# Side-chain recognition between a nanobody and a Lar family protein

The target, a Lar family restriction alleviation protein from Actinomycetota (possibly one domain of it): MGIGSATPSAFDAECELCEAAKTTEWFFEDDVCWVAECEACGTPMVVWKRHDPNPPEEIRAVLLDRLDEAVTAYYRYEHRVDENMRSIPTHYHAHARPRGAFYGHGQRRA

The starting nanobody: QLQLVESGGGLVQAGGSLRLSCTASGSNYRMGWFRQGPGKEREFVASISVSGSNTYYVDSVKGRFTISRDNAKNTLYLQMNSLKSEDTAVYYCAAREIFGGREFNHWGKGTRVTVSS

Backbone model:
Amino acid sequence: MGIGSATPSAFDAECELCEAAKTTEWFFEDDVCWVAECEACGTPMVVWKRHDPNPPEEIRAVLLDRLDEAVTAYYRYEHRVDENMRSIPTHYHAHARPRGAFYGHGQRRA
Amino acid sequence: QLQLVESGGGLVQAGGSLRLSCTASGSNYRMGWFRQGPGKEREFVASISVSGSNTYYVDSVKGRFTISRDNAKNTLYLQMNSLKSEDTAVYYCAAREIFGGREFNHWGKGTRVTVSS
Repeated sequence: MGIGSATPSAFDAECELCEAAKTTEWFFEDDVCWVAECEACGTPMVVWKRHDPNPPEEIRAVLLDRLDEAVTAYYRYEHRVDENMRSIPTHYHAHARPRGAFYGHGQRRA
Repeated sequence: QLQLVESGGGLVQAGGSLRLSCTASGSNYRMGWFRQGPGKEREFVASISVSGSNTYYVDSVKGRFTISRDNAKNTLYLQMNSLKSEDTAVYYCAAREIFGGREFNHWGKGTRVTVSS
């Protein structure tokens, strides 16, 4: 009996993060990720371009760096990284939230 | 163009410490340290995100080296503790633009670190 690994689905048509509708401003996109404002939170978020909750460490580092670039360029608060995926636990994404707060509304740079 | 100026290199005994600095002429760059030992290719040492919140290290320096930055002064630091002869190298400050490629494309002239046994 061979031991094979199951590869997680790279795309799920029912996942709104796989659909990637551009309903807010997108700050960055490449073949690995996209970074946009989370409408509900008023903070930037980075989304991995793969329907998988667990990026390899090298990929996670890239994702968090792109998030850091966006929050630093476009928001005026000091941030913390929030990797809690709450309502979409199957698709890695992370938010850069204000320290001491959850929502970032009204904190964009001009 | 972005200018990167390293300082703080020198001669130190094994087990000792040094702190490297790199002053940048601009802001909003991901920054890092690379080193090139005698007869070796340049290798990654550490990097730090634009805000300073995310840090990354090559395995051989984890627990001994600490990268940090002071964005008010546009200055990058590398605190090097428990130095070993293998750490002897020219250390280079490196940077890349936000939202650019993943590779560092701005380089300083380097600062020499010699660790004597």

The site centred on a helical stretch of the target, A61 to Y74, where acidic D65, D68 and E69 lay among basic R66 and nonpolar V62, L64 and A70. Target strand residues F27, F28 and H79 and loop residue R99 bordered it.

All structures and binding outcomes here are predictions drawn from modelled interfaces, not measurements. Numbering is sequential along each chain and follows no antibody scheme. Every change was made in the nanobody, on the running best.

## 1. R30Y

R30, in the first binding loop (CDR1), formed a salt bridge with target D65. With tyrosine there, predicted affinity rose sharply, and the candidate became the running best. Y30 both hydrogen-bonded to D65 and packed against it, suggesting that a ring with a polar tip suited this spot better than a flexible cation.

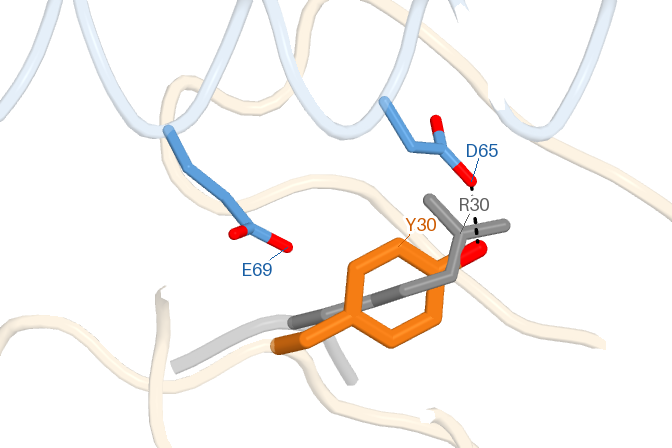
R30Y beside target D65 and E69, with the old side chain gray, the new one orange and target residues blue. Each close-up shows one of several predicted models, with close polar atoms joined by dashes; the description keeps to bonds found in a majority of the models.

## 2. I98K/G101W

In CDR3, I98 rested against target E69, while G101 grazed target R66. The pair of changes was predicted to be very harmful. No reliable binding pose emerged, so neither the added charge nor the added bulk could be singled out.

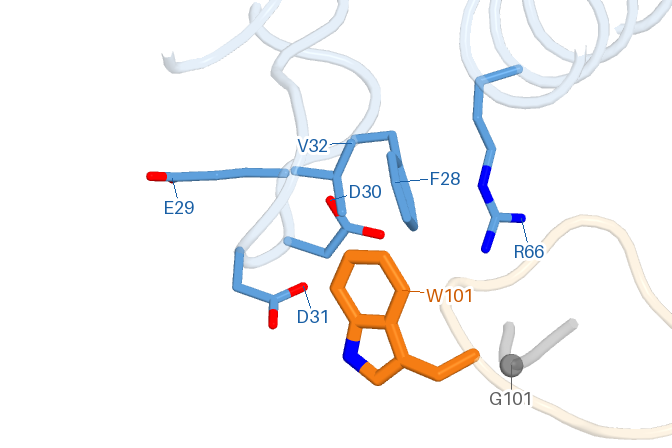
G101W, overlaid on the earlier pose, near target F28, D30 and R66.

## 3. F99V/G100D

F99 nestled among target F28, E69, A70 and Y74, with a backbone hydrogen bond to E69; the backbone of G100 bonded to target R66. This candidate came out far behind in the prediction and could not be placed with confidence. Valine may have been too short for the hydrophobic patch, or the loop may have needed glycine's flexibility.

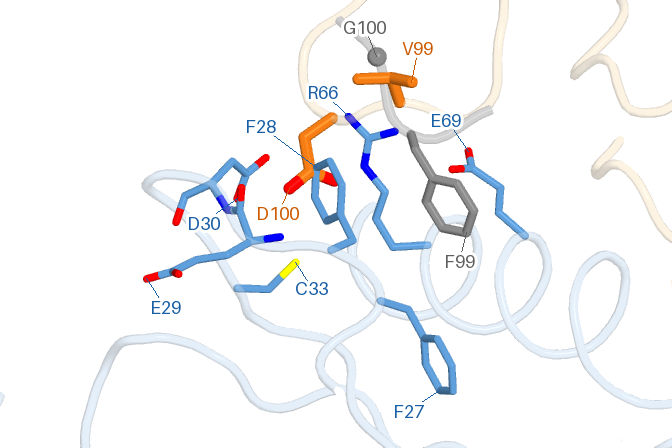
F99V/G100D, overlaid on the earlier pose, near target F28, D30, R66 and E69.

## 4. V50E/G100Y

V50, in CDR2, lay against target T72 and made a backbone hydrogen bond to target D68, as G100 did to target R66. Predicted affinity fell steeply, leaving no dependable pose. Glutamate near acidic D68 could have been repelled, and tyrosine could have crowded the space around position 100.

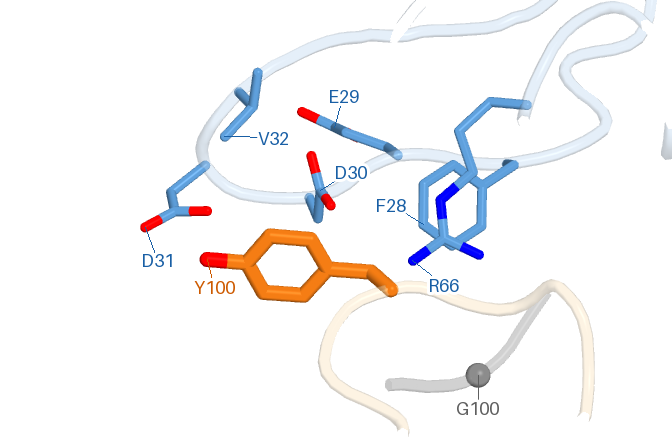
G100Y, overlaid on the earlier pose, near target F28, D30 and R66.

## 5. V50P/F99L

These changes altered two packing residues, V50 against target T72 and F99 against the patch around target F28. The predicted effect was strongly negative. The model settled on no convincing arrangement, and this candidate alone could not separate proline's backbone restriction from the loss of the aromatic ring.

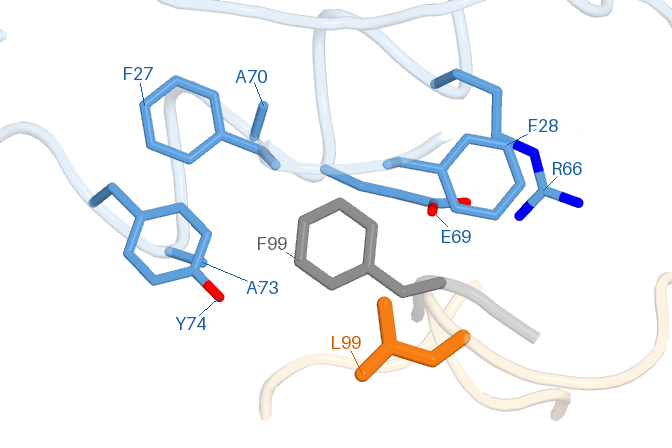
F99L, overlaid on the earlier pose, among target F28, E69, A70 and Y74.

## 6. R96W/F99L

R96, at the base of CDR3, formed a salt bridge with target E69 despite lying near the like charge of target R66. F99 covered the neighbouring hydrophobic patch. Replacing both was predicted to be highly harmful, and the pose became uncertain. Trading the salt bridge for a bulky indole was a plausible cause, though not tested separately.

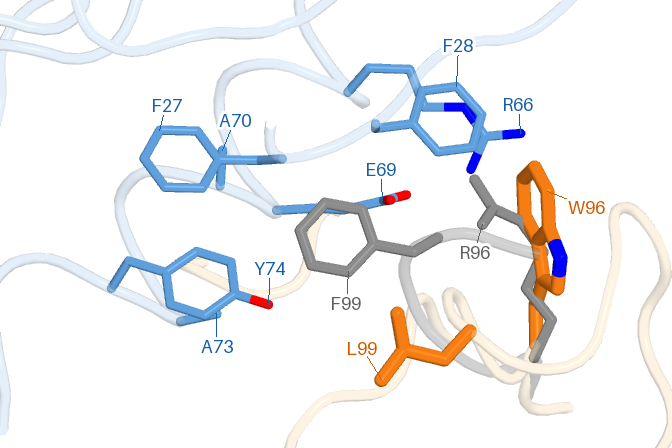
R96W/F99L, overlaid on the earlier pose, near target F28, R66 and E69.

## 7. V50P

This time only V50 changed, the residue that touched target T72 and bonded through its backbone to target D68. The modelled interface deteriorated greatly. P50 still touched T72, but the hydrogen bond was gone, probably because proline has no amide hydrogen to donate. This change could by itself have accounted for candidate 5.

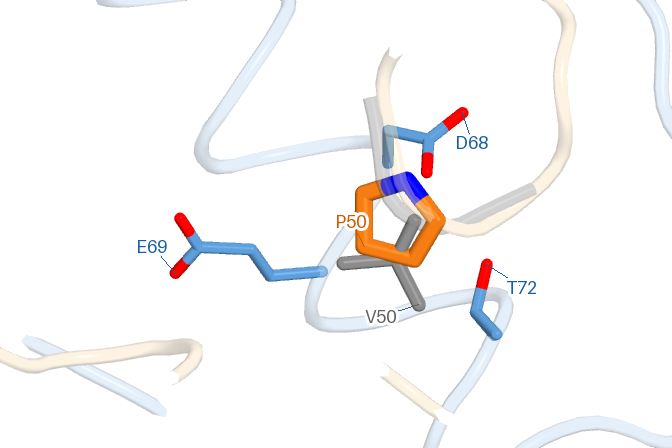
V50P beside target D68, E69 and T72.

## 8. N54Y/Y56R

In the CDR2 region, N54 and Y56 hydrogen-bonded to the target backbone at L64 and A61, respectively, and both bonded to target D65. Y56 also lay against A61 and D65. The candidate came out behind in the prediction. Y54 packed against target D68 and R56 formed a salt bridge with D65, apparently too little to repay the lost hydrogen bonds.

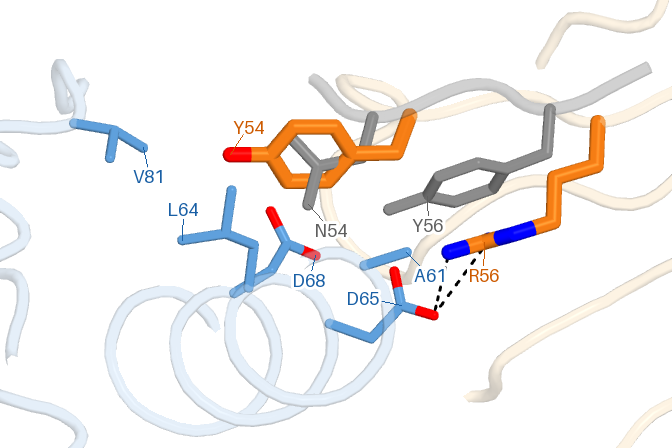
N54Y/Y56R beside target A61, L64, D65 and D68.

## 9. F99Y

This change added a hydroxyl to the ring that contacted target F28, E69, A70 and Y74. Predicted affinity fell a long way, and no trustworthy pose remained. The largely nonpolar patch may have offered the hydroxyl neither room nor a hydrogen-bonding partner.

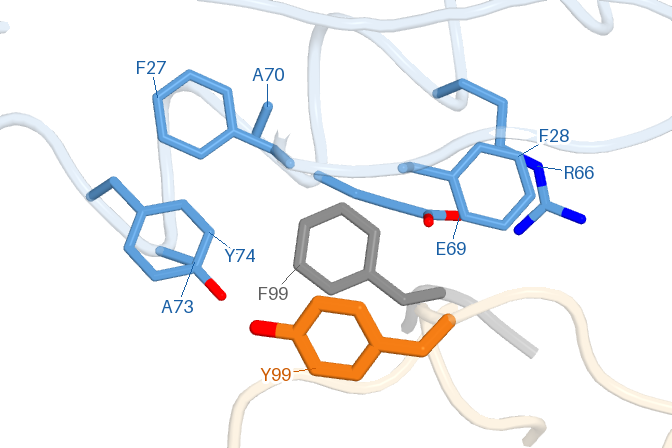
F99Y, overlaid on the earlier pose, among target F28, A70 and Y74.

## 10. F99L/R102L

F99 occupied that same patch, and R102, further along CDR3, leaned on target V62. The predicted effect was positive, and both leucines entered the running best. L99 kept the contacts of phenylalanine, while L102 packed against target R66. Removing a positive charge near R66 may have helped, although neither change was tested alone. Leucine's acceptance at 99 also pointed to R96W as the likelier problem in candidate 6.

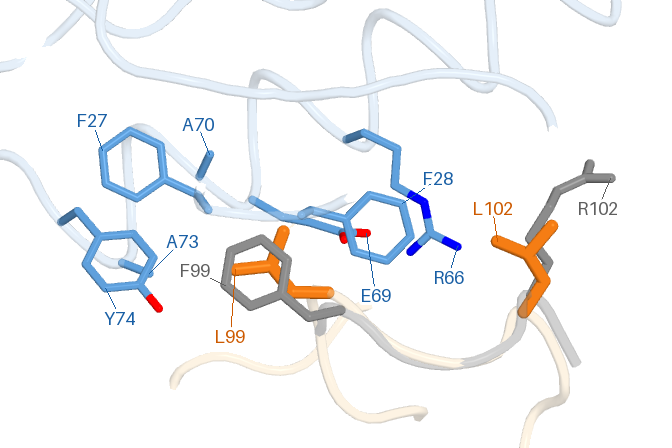
F99L/R102L near target F28, R66, E69, A70 and Y74.

## 11. Y30R/F104Y

Y30 packed and hydrogen-bonded with target D65, whereas F104, late in CDR3, had no stable contact. The modelled interface deteriorated markedly. R30 packed against D65 and regained its salt bridge, Y104 found no lasting partner, and nanobody N54 lost its bond to the backbone of target L64. Given candidate 1, the return to arginine was the likelier cause.

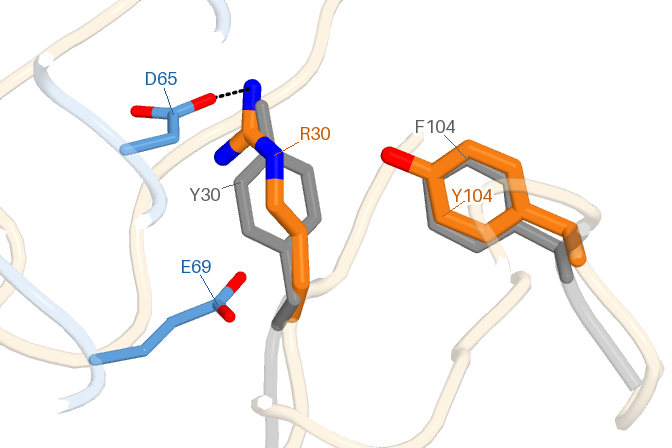
Y30R/F104Y with target D65 and E69.

## 12. S53L/G101P

S53, in CDR2, only brushed target D68 and H79, as G101 did target R66. Together the changes were predicted to be helpful, and both joined the running best. L53 now packed against H79, while P101 remained at the fringe of R66. The gain could have come from the new packing, a stiffer CDR3, or both.

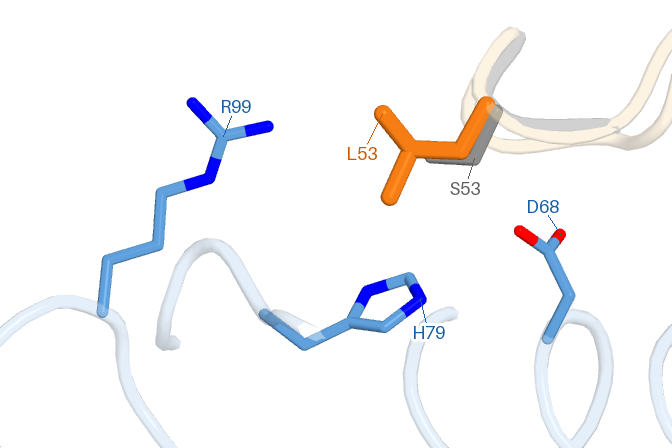
S53L beside target D68, H79 and R99.

## 13. N54D/I98Y

N54 hydrogen-bonded to target D65 and the L64 backbone, and I98 sat against target E69. The predicted effect was heavily negative, with no credible pose. Aspartate lacks asparagine's donor group and may have been repelled by the acidic helix, but the larger residue at 98 could also have contributed.

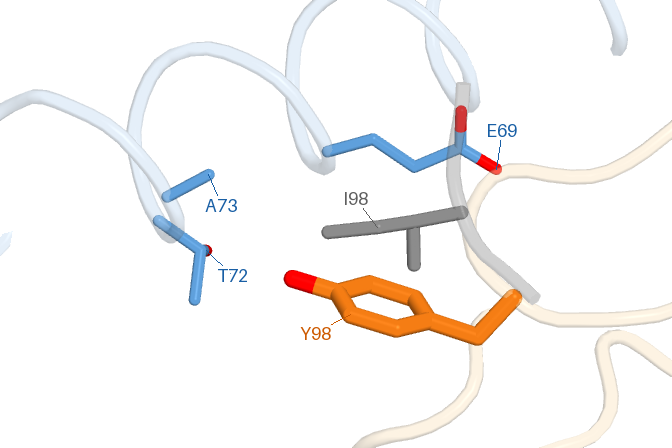
I98Y near target E69, T72 and A73.

## 14. S49E

The small S49, in CDR2, fitted against target D68 and hydrogen-bonded to it. Glutamate came out far behind in the prediction, and the nanobody's placement became unreliable. A longer, negative side chain probably both crowded and repelled D68.

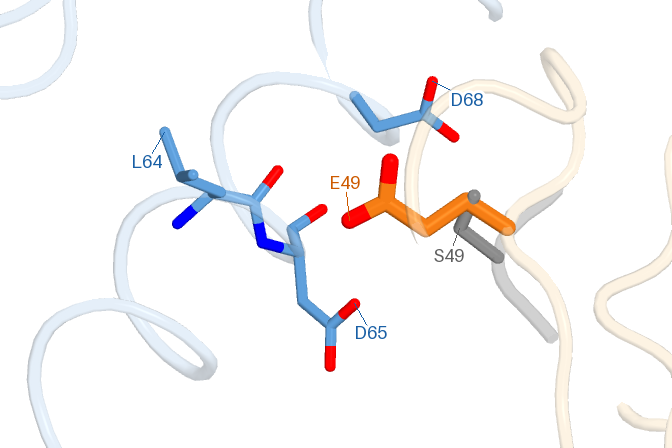
S49E near target L64, D65 and D68.

## 15. L53S/G100D

L53 rested on target H79, and the G100 backbone bonded to target R66. Predicted affinity fell sharply. S53 gave up the packing, although D100 kept the backbone bond and nanobody L99 gained contact with target Y74. The lost packing may have mattered, as may placing a carboxylate near target D30; candidate 3 had also carried G100D.

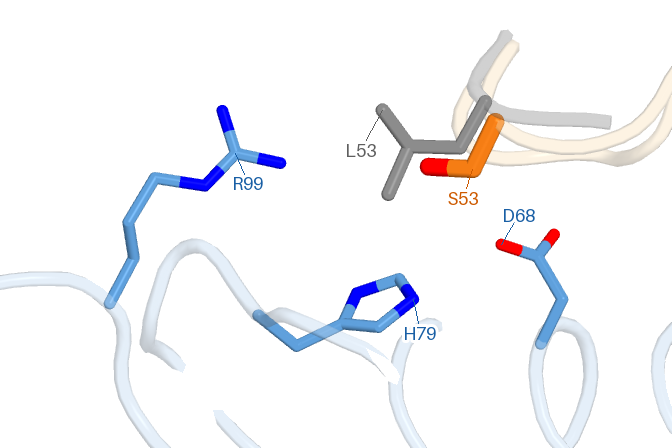
L53S beside target D68, H79 and R99.

## 16. S51F

S51, in CDR2, held target D68 through both backbone and side-chain hydrogen bonds. Phenylalanine was predicted to be very harmful. F51 retained the backbone bond and added packing against target T72 and H79, but the hydroxyl's bond was lost. That polar contact seemed to be worth more than the added nonpolar surface.

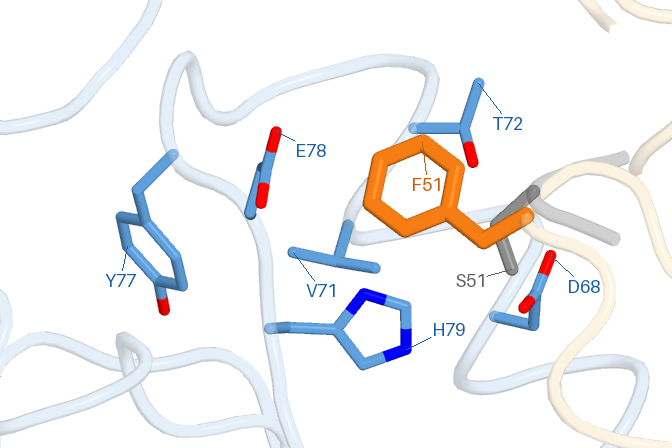
S51F beside target D68, T72 and H79.

## 17. N54L/R96I

N54 bonded to target L64 and D65, and R96 paired with target E69. This candidate came out a long way behind in the prediction, without a well-defined pose. Neither aliphatic replacement could supply the original polar interactions, which probably explained the result, though their shares were unknown.

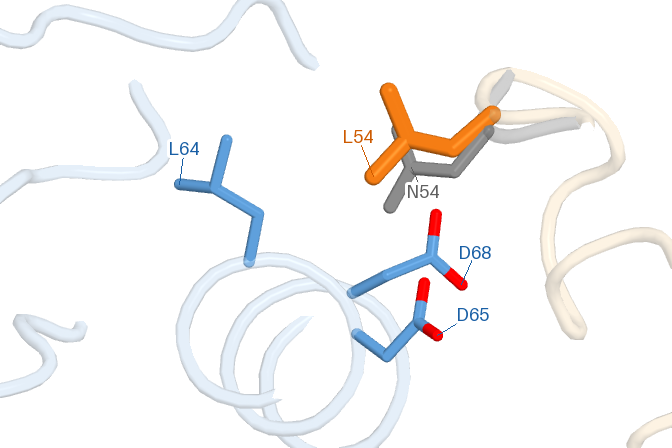
N54L, overlaid on the earlier pose, near target L64, D65 and D68.

## 18. N54D/Y56F

N54 and Y56 shared target D65 as a hydrogen-bonding partner, and each also bonded to the target backbone. The modelled interface deteriorated severely. D54 faced the like charges of target D65 and D68, F56 kept only its packing against target A61, and nanobody S49 lost its bond to D68. Preserving shape was apparently insufficient once donors were removed and negative charge added.

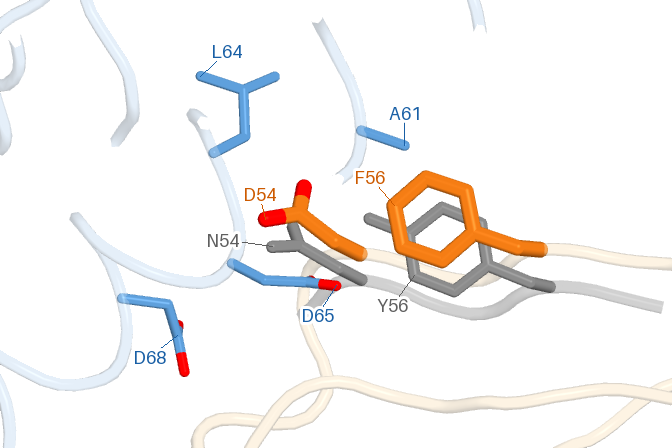
N54D/Y56F beside target A61, L64, D65 and D68.

## 19. I98K

I98 lay against target E69. With lysine as the only change, the predicted effect was strongly negative, and no secure pose was found. Although E69 offered an opposite charge, the position probably favoured compact nonpolar packing. This change could also have accounted for candidate 2, leaving the effect of G101W unknown.

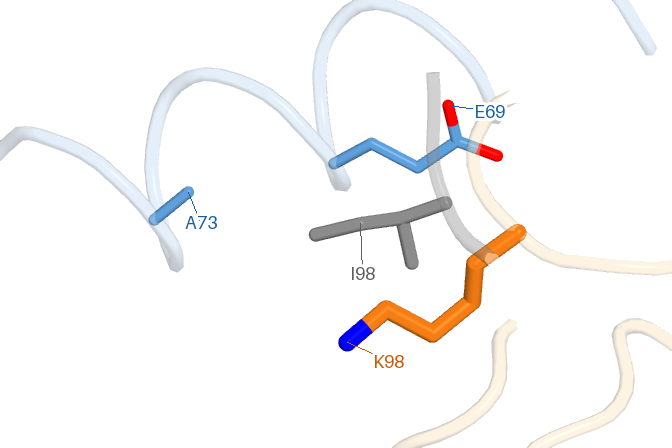
I98K near target E69 and A73.

## The overall best and what the target favoured

The best design was candidate 12, which carried R30Y/S53L/F99L/G101P/R102L and came out far ahead of the start in the prediction, with a confidently modelled interface.

Its sequence: QLQLVESGGGLVQAGGSLRLSCTASGSNYYMGWFRQGPGKEREFVASISVSGLNTYYVDSVKGRFTISRDNAKNTLYLQMNSLKSEDTAVYYCAAREILGPLEFNHWGKGTRVTVSS

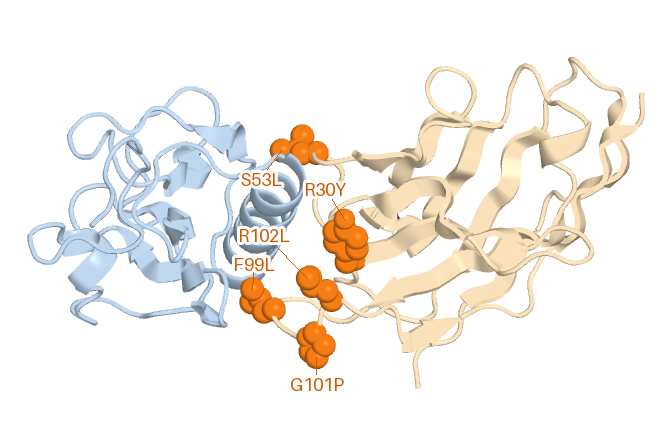
The whole final complex, with the target pale blue, the nanobody pale orange and side chains that differ from the start as orange spheres.

Along the acidic helix, the predictions favoured neutral hydrogen-bond donors on the nanobody: Y30, N54 and Y56 around target D65, and small serines at 49 and 51, with the V50 backbone, around target D68. Nonpolar side chains suited the surrounding contacts: L53 on target H79, I98 on target E69, L99 by target F28 and A70, and L102 on target V62 and R66. Nanobody R96 supplied a salt bridge to E69 and G100 a backbone bond to R66. The evidence for these two, like that for the leucines, P101, N54 and Y56, came only from paired changes.

The predictions disfavoured proline at 50, phenylalanine at 51, tyrosine at 99 and every candidate that added an acidic residue. Opposite charge was no guarantee either, as arginine at 30 and lysine at 98 indicated. Overall, they favoured keeping the hydrogen bonds to the helix intact while adding modest nonpolar packing around them.